# Minibinder substitutions against a Helicobacter saguini DUF448 protein

This site posed the problem of pairing with a surface rich in arginine and lysine while also covering exposed hydrophobic side chains and a glycine-containing loop. The target was the DUF448 domain-containing protein of Helicobacter saguini, possibly just one domain of it, and the binder was a helical protein of 77 residues. All structures and binding effects were computed, not measured, and could be mistaken.

Target: MRTCIACRKKELQKSLIRLKIEKKIRLYNGFGRSFYLCKECLNSDNSLKSLKKIAKSNDVSEQLKEIREICQQL

Starting binder: SNAADQIERLVNQMPKPDDFFKQIIQMLRNGMSVRTVARIVEREAEIDAAIQAAAETAEARAEHRLMRRILRILRSQ

Modelled complex:
Amino acid sequence: MRTCIACRKKELQKSLIRLKIEKKIRLYNGFGRSFYLCKECLNSDNSLKSLKKIAKSNDVSEQLKEIREICQQL
Amino acid sequence: SNAADQIERLVNQMPKPDDFFKQIIQMLRNGMSVRTVARIVEREAEIDAAIQAAAETAEARAEHRLMRRILRILRSQ
């Protein structure tokens, strides 16, 4: 069980999107500190406040759109 | 190494630590120098602090405290 960083609900880790920061928000690559989003928060704007705090960036909305596209192809 | 053992005892007190904490132990036991591990942990600790601030949960606060204690151990070597 892990906690979604945006809505703070606990879900099974396999049900969450695992992310990391490397210059921008990216899918977890197997190393380093990670955090989690549920699919609902990934696909909505309610995650932007939390993600802006983590990424310290003004273009978090674009980064999130890129991640949604990658996850659709999975 | 003595640092790896100290860090492992701390990590084992947490029921479901992030994988990174076990990765720290593994790097030391694989022979990476304490100085190099400390530099890696310092970079990840900045991300950890941001995660704690955003999550505002007891779990995130506990992981942040653990990260700071690990850095103290690494820097004391």
């Amino acid at each position: 069980m892990r906690t979604c960083i945006a809505c703070r609900k606990k879900e099974l880790q396999k049900s969450l999107i695992r992310l990391k920061i490397e210059k921008k928000i990216r899918l977890y690559n197997g190393f380093g500190r990670s955090f989690y989003l549920c699919k609902e928060c990934l696909n909505s704007d309610n995650s932007l406040k939390s993600l802006k705090k983590i990424a310290k960036s003004n273009d978090v909305s674009e980064q999130l759109k890129e991640i949604r596209e990658i996850c659709q192809q999975l | 190494s003595n640092a790896a053992d100290q860090i492992e005892r701390l990590v084992n007190q947490m029921p479901k630590p992030d994988d990174f904490f076990k990765q720290i132990i593994q790097m030391l036991r694989n022979g990476m120098s304490v100085r190099t591990v400390a530099r890696i942990v310092e970079r990840e600790a900045e991300i950890d602090a941001a995660i704690q601030a955003a999550a505002e949960t007891a779990e995130a606060r506990a992981e942040h405290r653990l990260m700071r204690r690990i850095l103290r151990i690494l820097r004391s070597q």

Each candidate was made from the working design, the best one up to that point, and compared with it.

1. Consider Q23→R, which was predicted to worsen binding greatly. In the binder's second helix, glutamine had hydrogen-bonded to target Y28 and the backbone of G30 and G32 while lying against F31. Arginine kept only the G30 and F31 contacts. The neutral amide probably fitted this loop better than a long cation. The binder retained Q23.

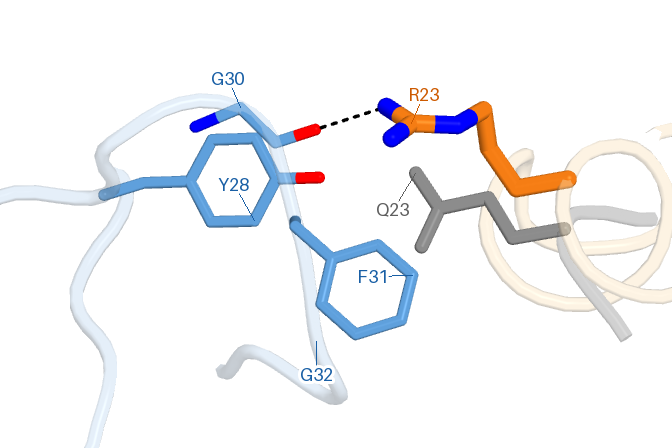
Q23→R beside target Y28, G30, F31 and G32, with the old side chain gray, the new one orange and target residues blue. Throughout, dashed lines are the polar contacts of just the one model drawn; the text counts only contacts that most of the models share.

2. Against the working design, R43→Q + A53→E won by a wide predicted margin and was carried forward. Both lay in the third helix, where position 43 made no lasting target contact and position 53 only grazed target K53, before and after. Binder I47 gained contact with target R33, while F20 and M67 lost it. These shifts hardly explained the gain. A more negative binder may have suited the basic target, but neither substitution was tested alone.

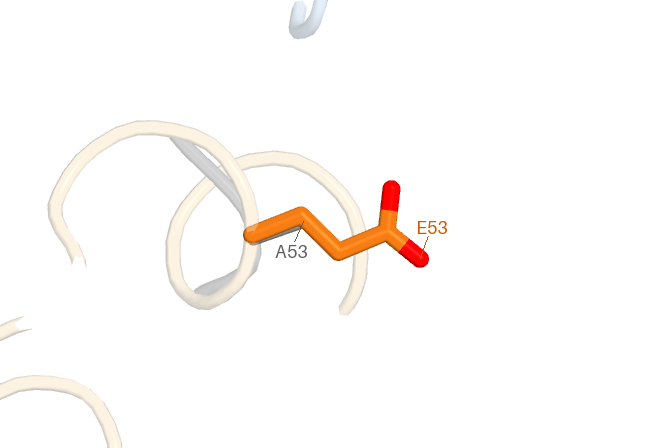
A53→E, with no target residue near enough to be drawn.

3. The F20→H + D48→V candidate bound far less strongly in the prediction. In the second helix, F20 had rested on target F31 and G32; histidine shifted to G32 and R33. In the third, valine still touched target R33 but could not replace the aspartate's salt bridge. Binder K16 and P17 also lost their backbone hydrogen bonds to target R2. Either substitution could have been costly, and neither was kept.

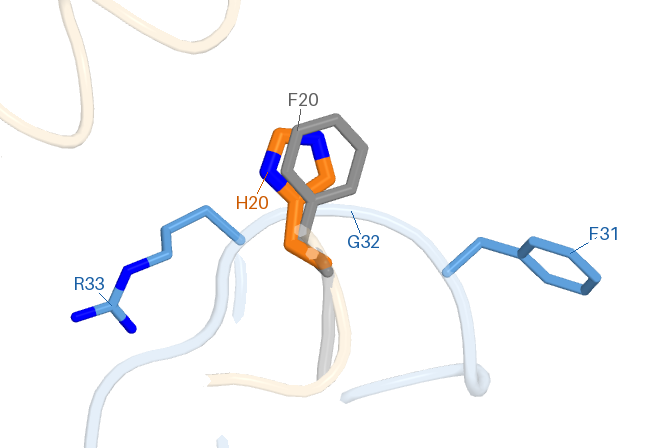
F20→H with target F31, G32 and R33.

4. With I47→M installed, the binder was predicted to be much inferior. Methionine preserved this third-helix position's packing on target I21 and R33 and reached K20 as well, so the contacts did not explain the loss. Perhaps the stiffer, branched isoleucine held its place at less cost than a flexible chain. I47 stayed.

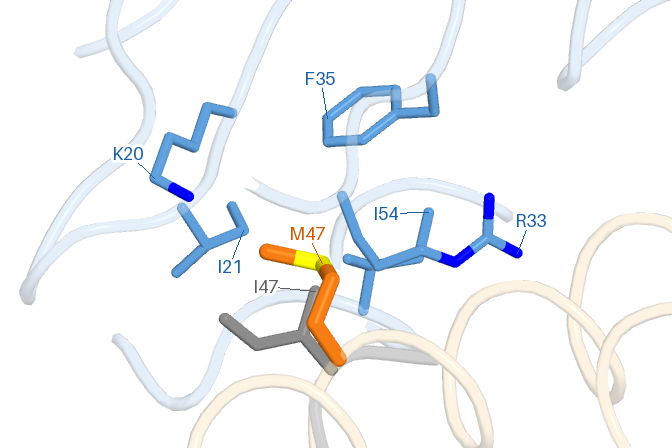
I47→M among target K20, I21, R33, F35 and I54.

5. Consider A50→G, which improved predicted binding and entered the working design. The third-helix alanine had packed against target I54, whereas glycine only brushed K53 and I54. Binder F20 regained target R33 and binder E56 paired with target R8, but both contacts had also appeared in the unsuccessful I47→M candidate. Glycine usually destabilizes a helix; here, removing the methyl may have eased the approach to the target's helix.

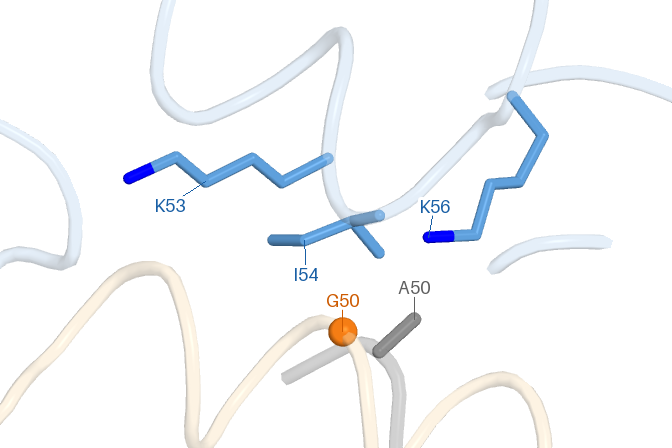
A50→G opposite target K53, I54 and K56.

6. Against the working design, E53→Y lost on predicted binding. Tyrosine lay against target K53, as glutamate now did, but binder I47 slipped off target R33. The ring could cover a lysine's hydrocarbon chain without balancing its charge, which may explain the preference for an acid. E53 remained.

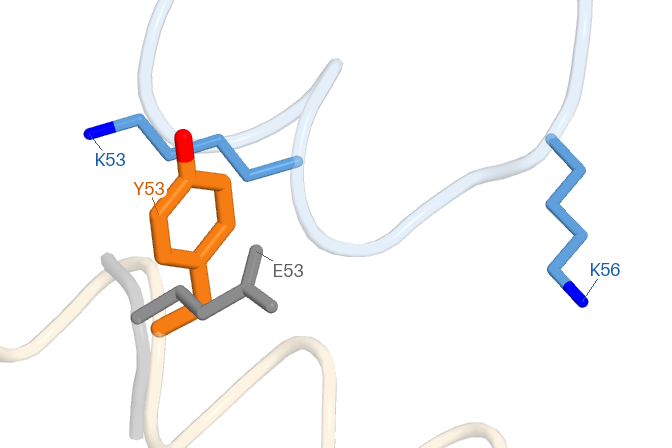
E53→Y near target K53 and K56.

7. The M27→F + I51→Q + A54→Y + A55→Q candidate was computed to bind far less strongly and could not be placed reliably on the target. Binder M27 had covered target F31, and I51 had packed on R33, F35 and I54. Binder A54 had nestled among target I5, S50, K53 and I54, and both alanines had hydrogen-bonded through their backbones to target R8. Crowding at 54 or polarity at 51 were plausible but unseparated causes, and the whole set was dropped.

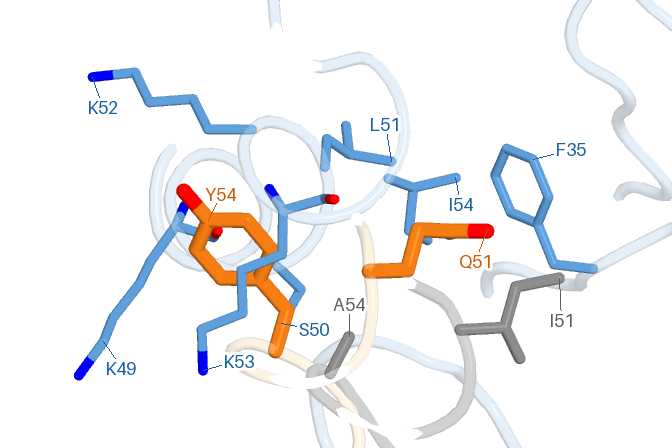
A54→Y + I51→Q overlaid on the earlier design's pose, with target F35 and K49 through I54.

8. With I47→L + E63→L installed, the modelled binder proved much inferior and was set aside. L47 kept target I21 but lost R33, and L63, in the fourth helix, gave up a salt bridge to that same arginine. Binder K16 and D18 also lost hydrogen bonds to target R2 and S34, respectively. Loosening the hold on R33 from two sides may have unsettled the neighboring loop.

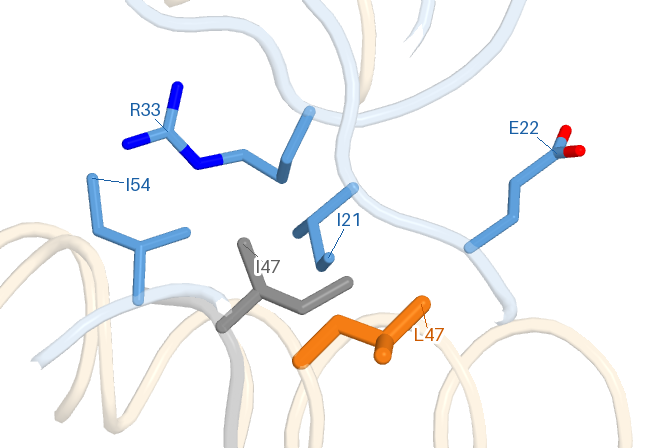
I47→L with target I21, E22, R33 and I54.

9. Consider Q23→L + G50→P + E53→I + A54→L, which sharply worsened predicted binding and left no trustworthy pose. Leucine could not supply the side-chain hydrogen bonds of Q23, and proline was liable to distort the third helix. Isoleucine removed the acid beside target K53, while leucine added bulk at closely surrounded binder position 54. No single cause could be assigned, and none of these was retained.

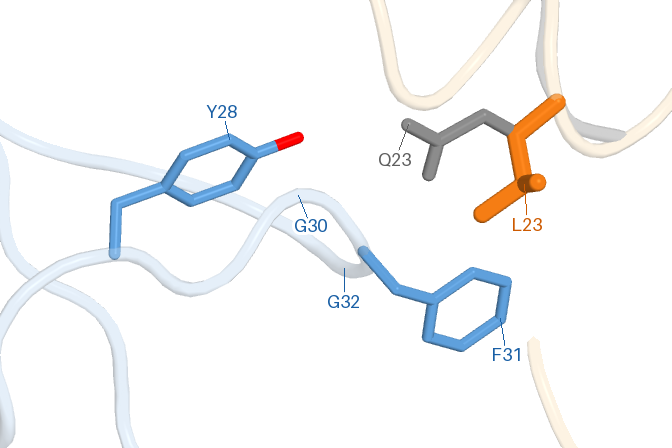
Q23→L overlaid on the earlier design's pose, beside target Y28, G30, F31 and G32.

10. Against the working design, A54→M + E63→W lost heavily in the prediction, and its placement was uncertain. Methionine needed more room against the target's helix than alanine, and tryptophan could not reproduce the salt bridge to target R33. Either might have disrupted the fit, and both were discarded.

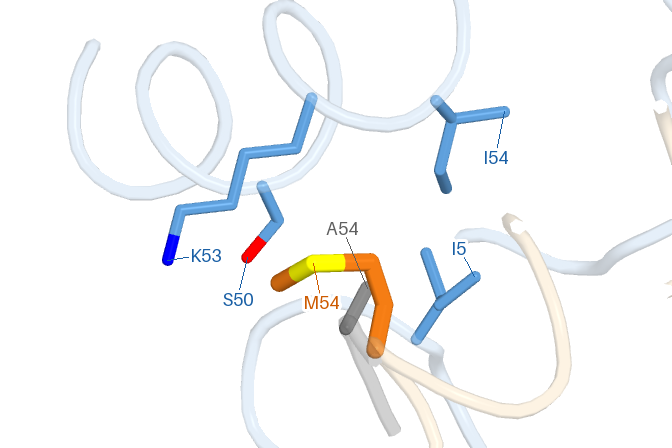
A54→M with target I5, S50, K53 and I54.

11. The D18→Q + M27→V candidate was expected to bind far less strongly. In the loop before the binder's second helix, glutamine maintained hydrogen bonding to target S34 but replaced the R33 salt bridge with a hydrogen bond. The shorter V27 no longer held target F31, and binder Q23 lost target Y28. Charge at 18 and reach at 27 may both have mattered, and the original residues stayed.

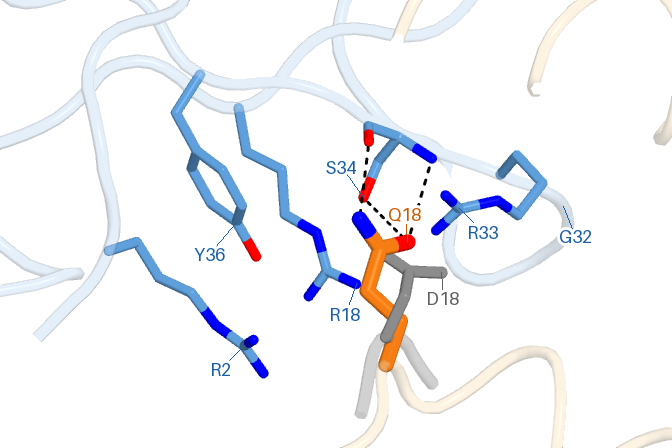
D18→Q among target R2, R18, G32, R33, S34 and Y36.

12. With K16→Q + D18→Y installed, the binder was again predicted to be much inferior. Q16 retained the loop's backbone hydrogen bond to target R2 and added packing there. Y18 spread across target R2, R33, S34 and Y36 and hydrogen-bonded to R33, but the salt bridge and the S34 hydrogen bonds were gone. Broader coverage apparently did not replace the aspartate's specific pairing, and the candidate was dropped.

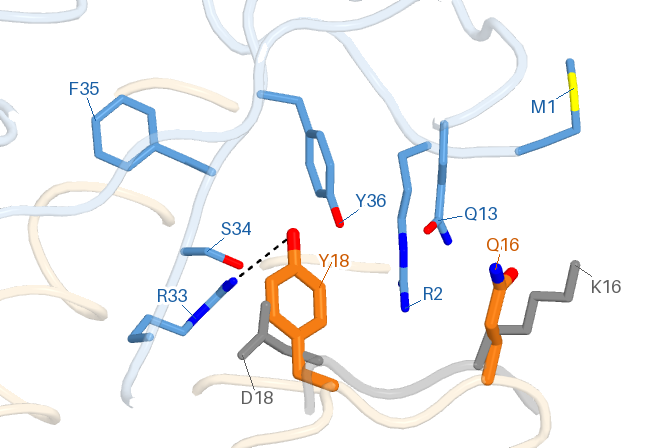
D18→Y + K16→Q with target M1, R2, Q13 and R33 through Y36.

13. Consider F20→L + E53→K + E56→Y + E63→L, which greatly worsened predicted binding and gave no dependable arrangement. It removed the ring lying over target F31, G32 and R33, along with the acids facing target K53, R8 and R33. A more positive binder probably suited this surface poorly, although the ring's contribution could not be separated. The working design stood.

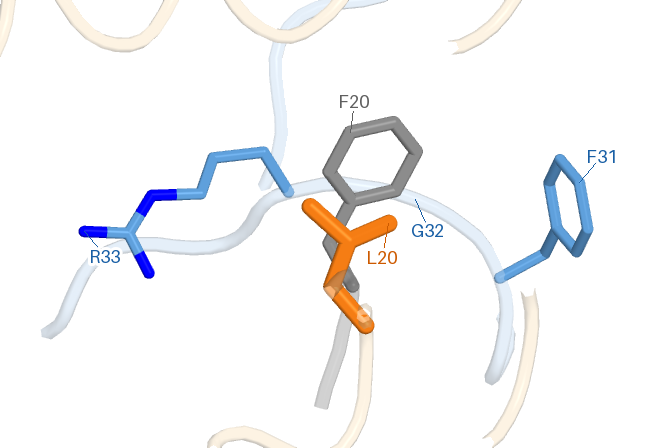
F20→L beside target F31, G32 and R33.

14. Against the working design, Q23→E + I51→T lost by a large computed margin, with no reliable pose, and was not kept. Glutamate lacked the amide's ability to donate hydrogen bonds to the target loop. Threonine offered less hydrophobic surface to target R33, F35 and I54. Adding negative charge was evidently no guarantee of improvement.

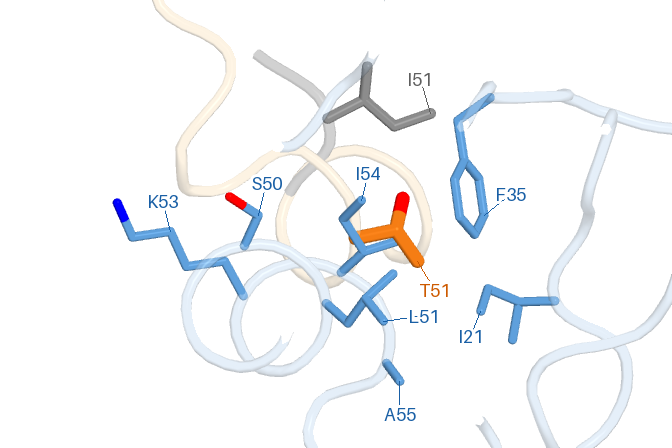
I51→T overlaid on the earlier design's pose, with target I21, F35, S50, L51, K53, I54 and A55.

15. The K16→G + V41→A + Q52→A + I73→V candidate bound more strongly in the prediction and became the working design. G16 preserved the backbone hydrogen bond to target R2, and binder F21 gained contact with target R33. Positions 41 and 52 in the third helix and 73 in the fourth had no persistent target contacts, before or after. Removing a lysine near R2 may have reduced repulsion, but no substitution could be credited individually.

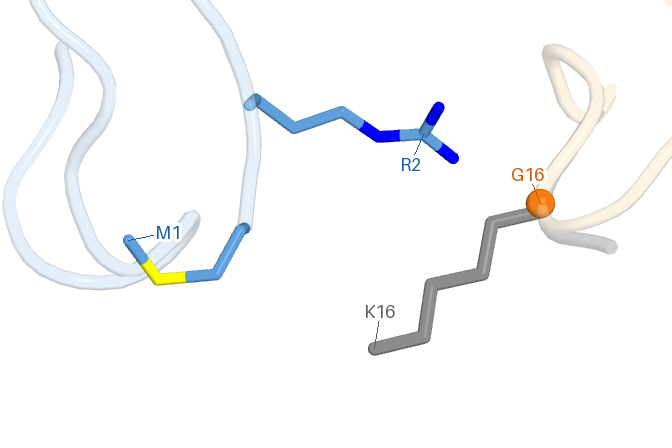
K16→G beside target M1 and R2.

16. With A54→I installed, the binder was predicted to be much inferior. Isoleucine kept the packing on target I5, S50, K53 and I54 and the backbone bond to R8. Elsewhere, binder F21 lost target R33 and binder E56 lost its salt bridge, now to target K53, though other contacts formed. Extra bulk probably displaced the helix, consistent with the poor showing of every other candidate that enlarged this position. A54 stayed.

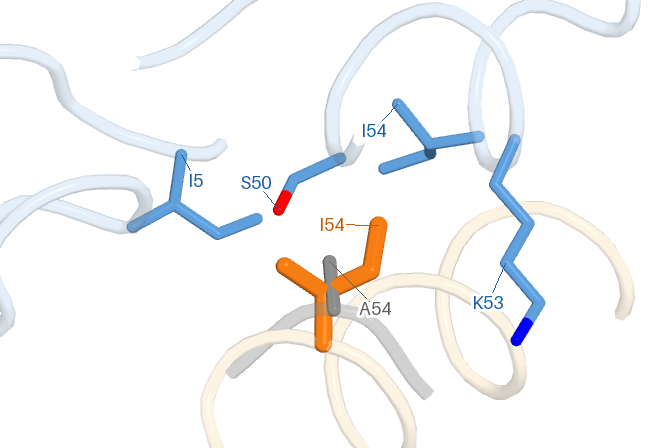
A54→I among target I5, S50, K53 and I54.

The best design overall was candidate 15, carrying K16→G + V41→A + R43→Q + A50→G + Q52→A + A53→E + I73→V. Its predicted binding was far better than the starting binder's, and its interface was modelled with confidence.

Final binder: SNAADQIERLVNQMPGPDDFFKQIIQMLRNGMSVRTVARIAEQEAEIDAGIAEAAETAEARAEHRLMRRILRVLRSQ

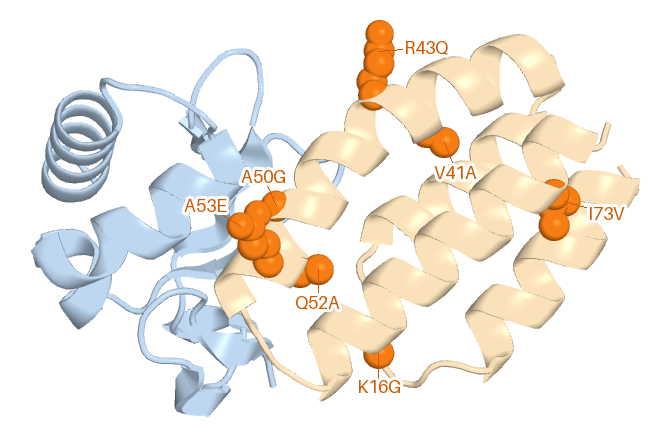
The final complex, with the target pale blue, the binder pale orange and side chains that differ from the start as orange spheres.

For this target, the predictions favored acids at binder positions 18, 48 and 63 around target R33, and at 53 and 56 near target K53 and K56. Binder D19 and E59, never varied, paired with target R18 and K10. The target loop around F31 was best served by the amide of Q23, flanked by hydrophobic F20 and M27. Along the third helix, the preference was for isoleucine at 47 and 51, glycine at 50 and alanine at 54, while position 16 could make its backbone bond without a side chain. Only the preferences at 23, 47, 50, 53 and 54 had support from single substitutions. The predictions argued against enlarging position 54, replacing the amide at 23, or trading the acids around target R33 for neutral side chains, even ones that touched more of the target.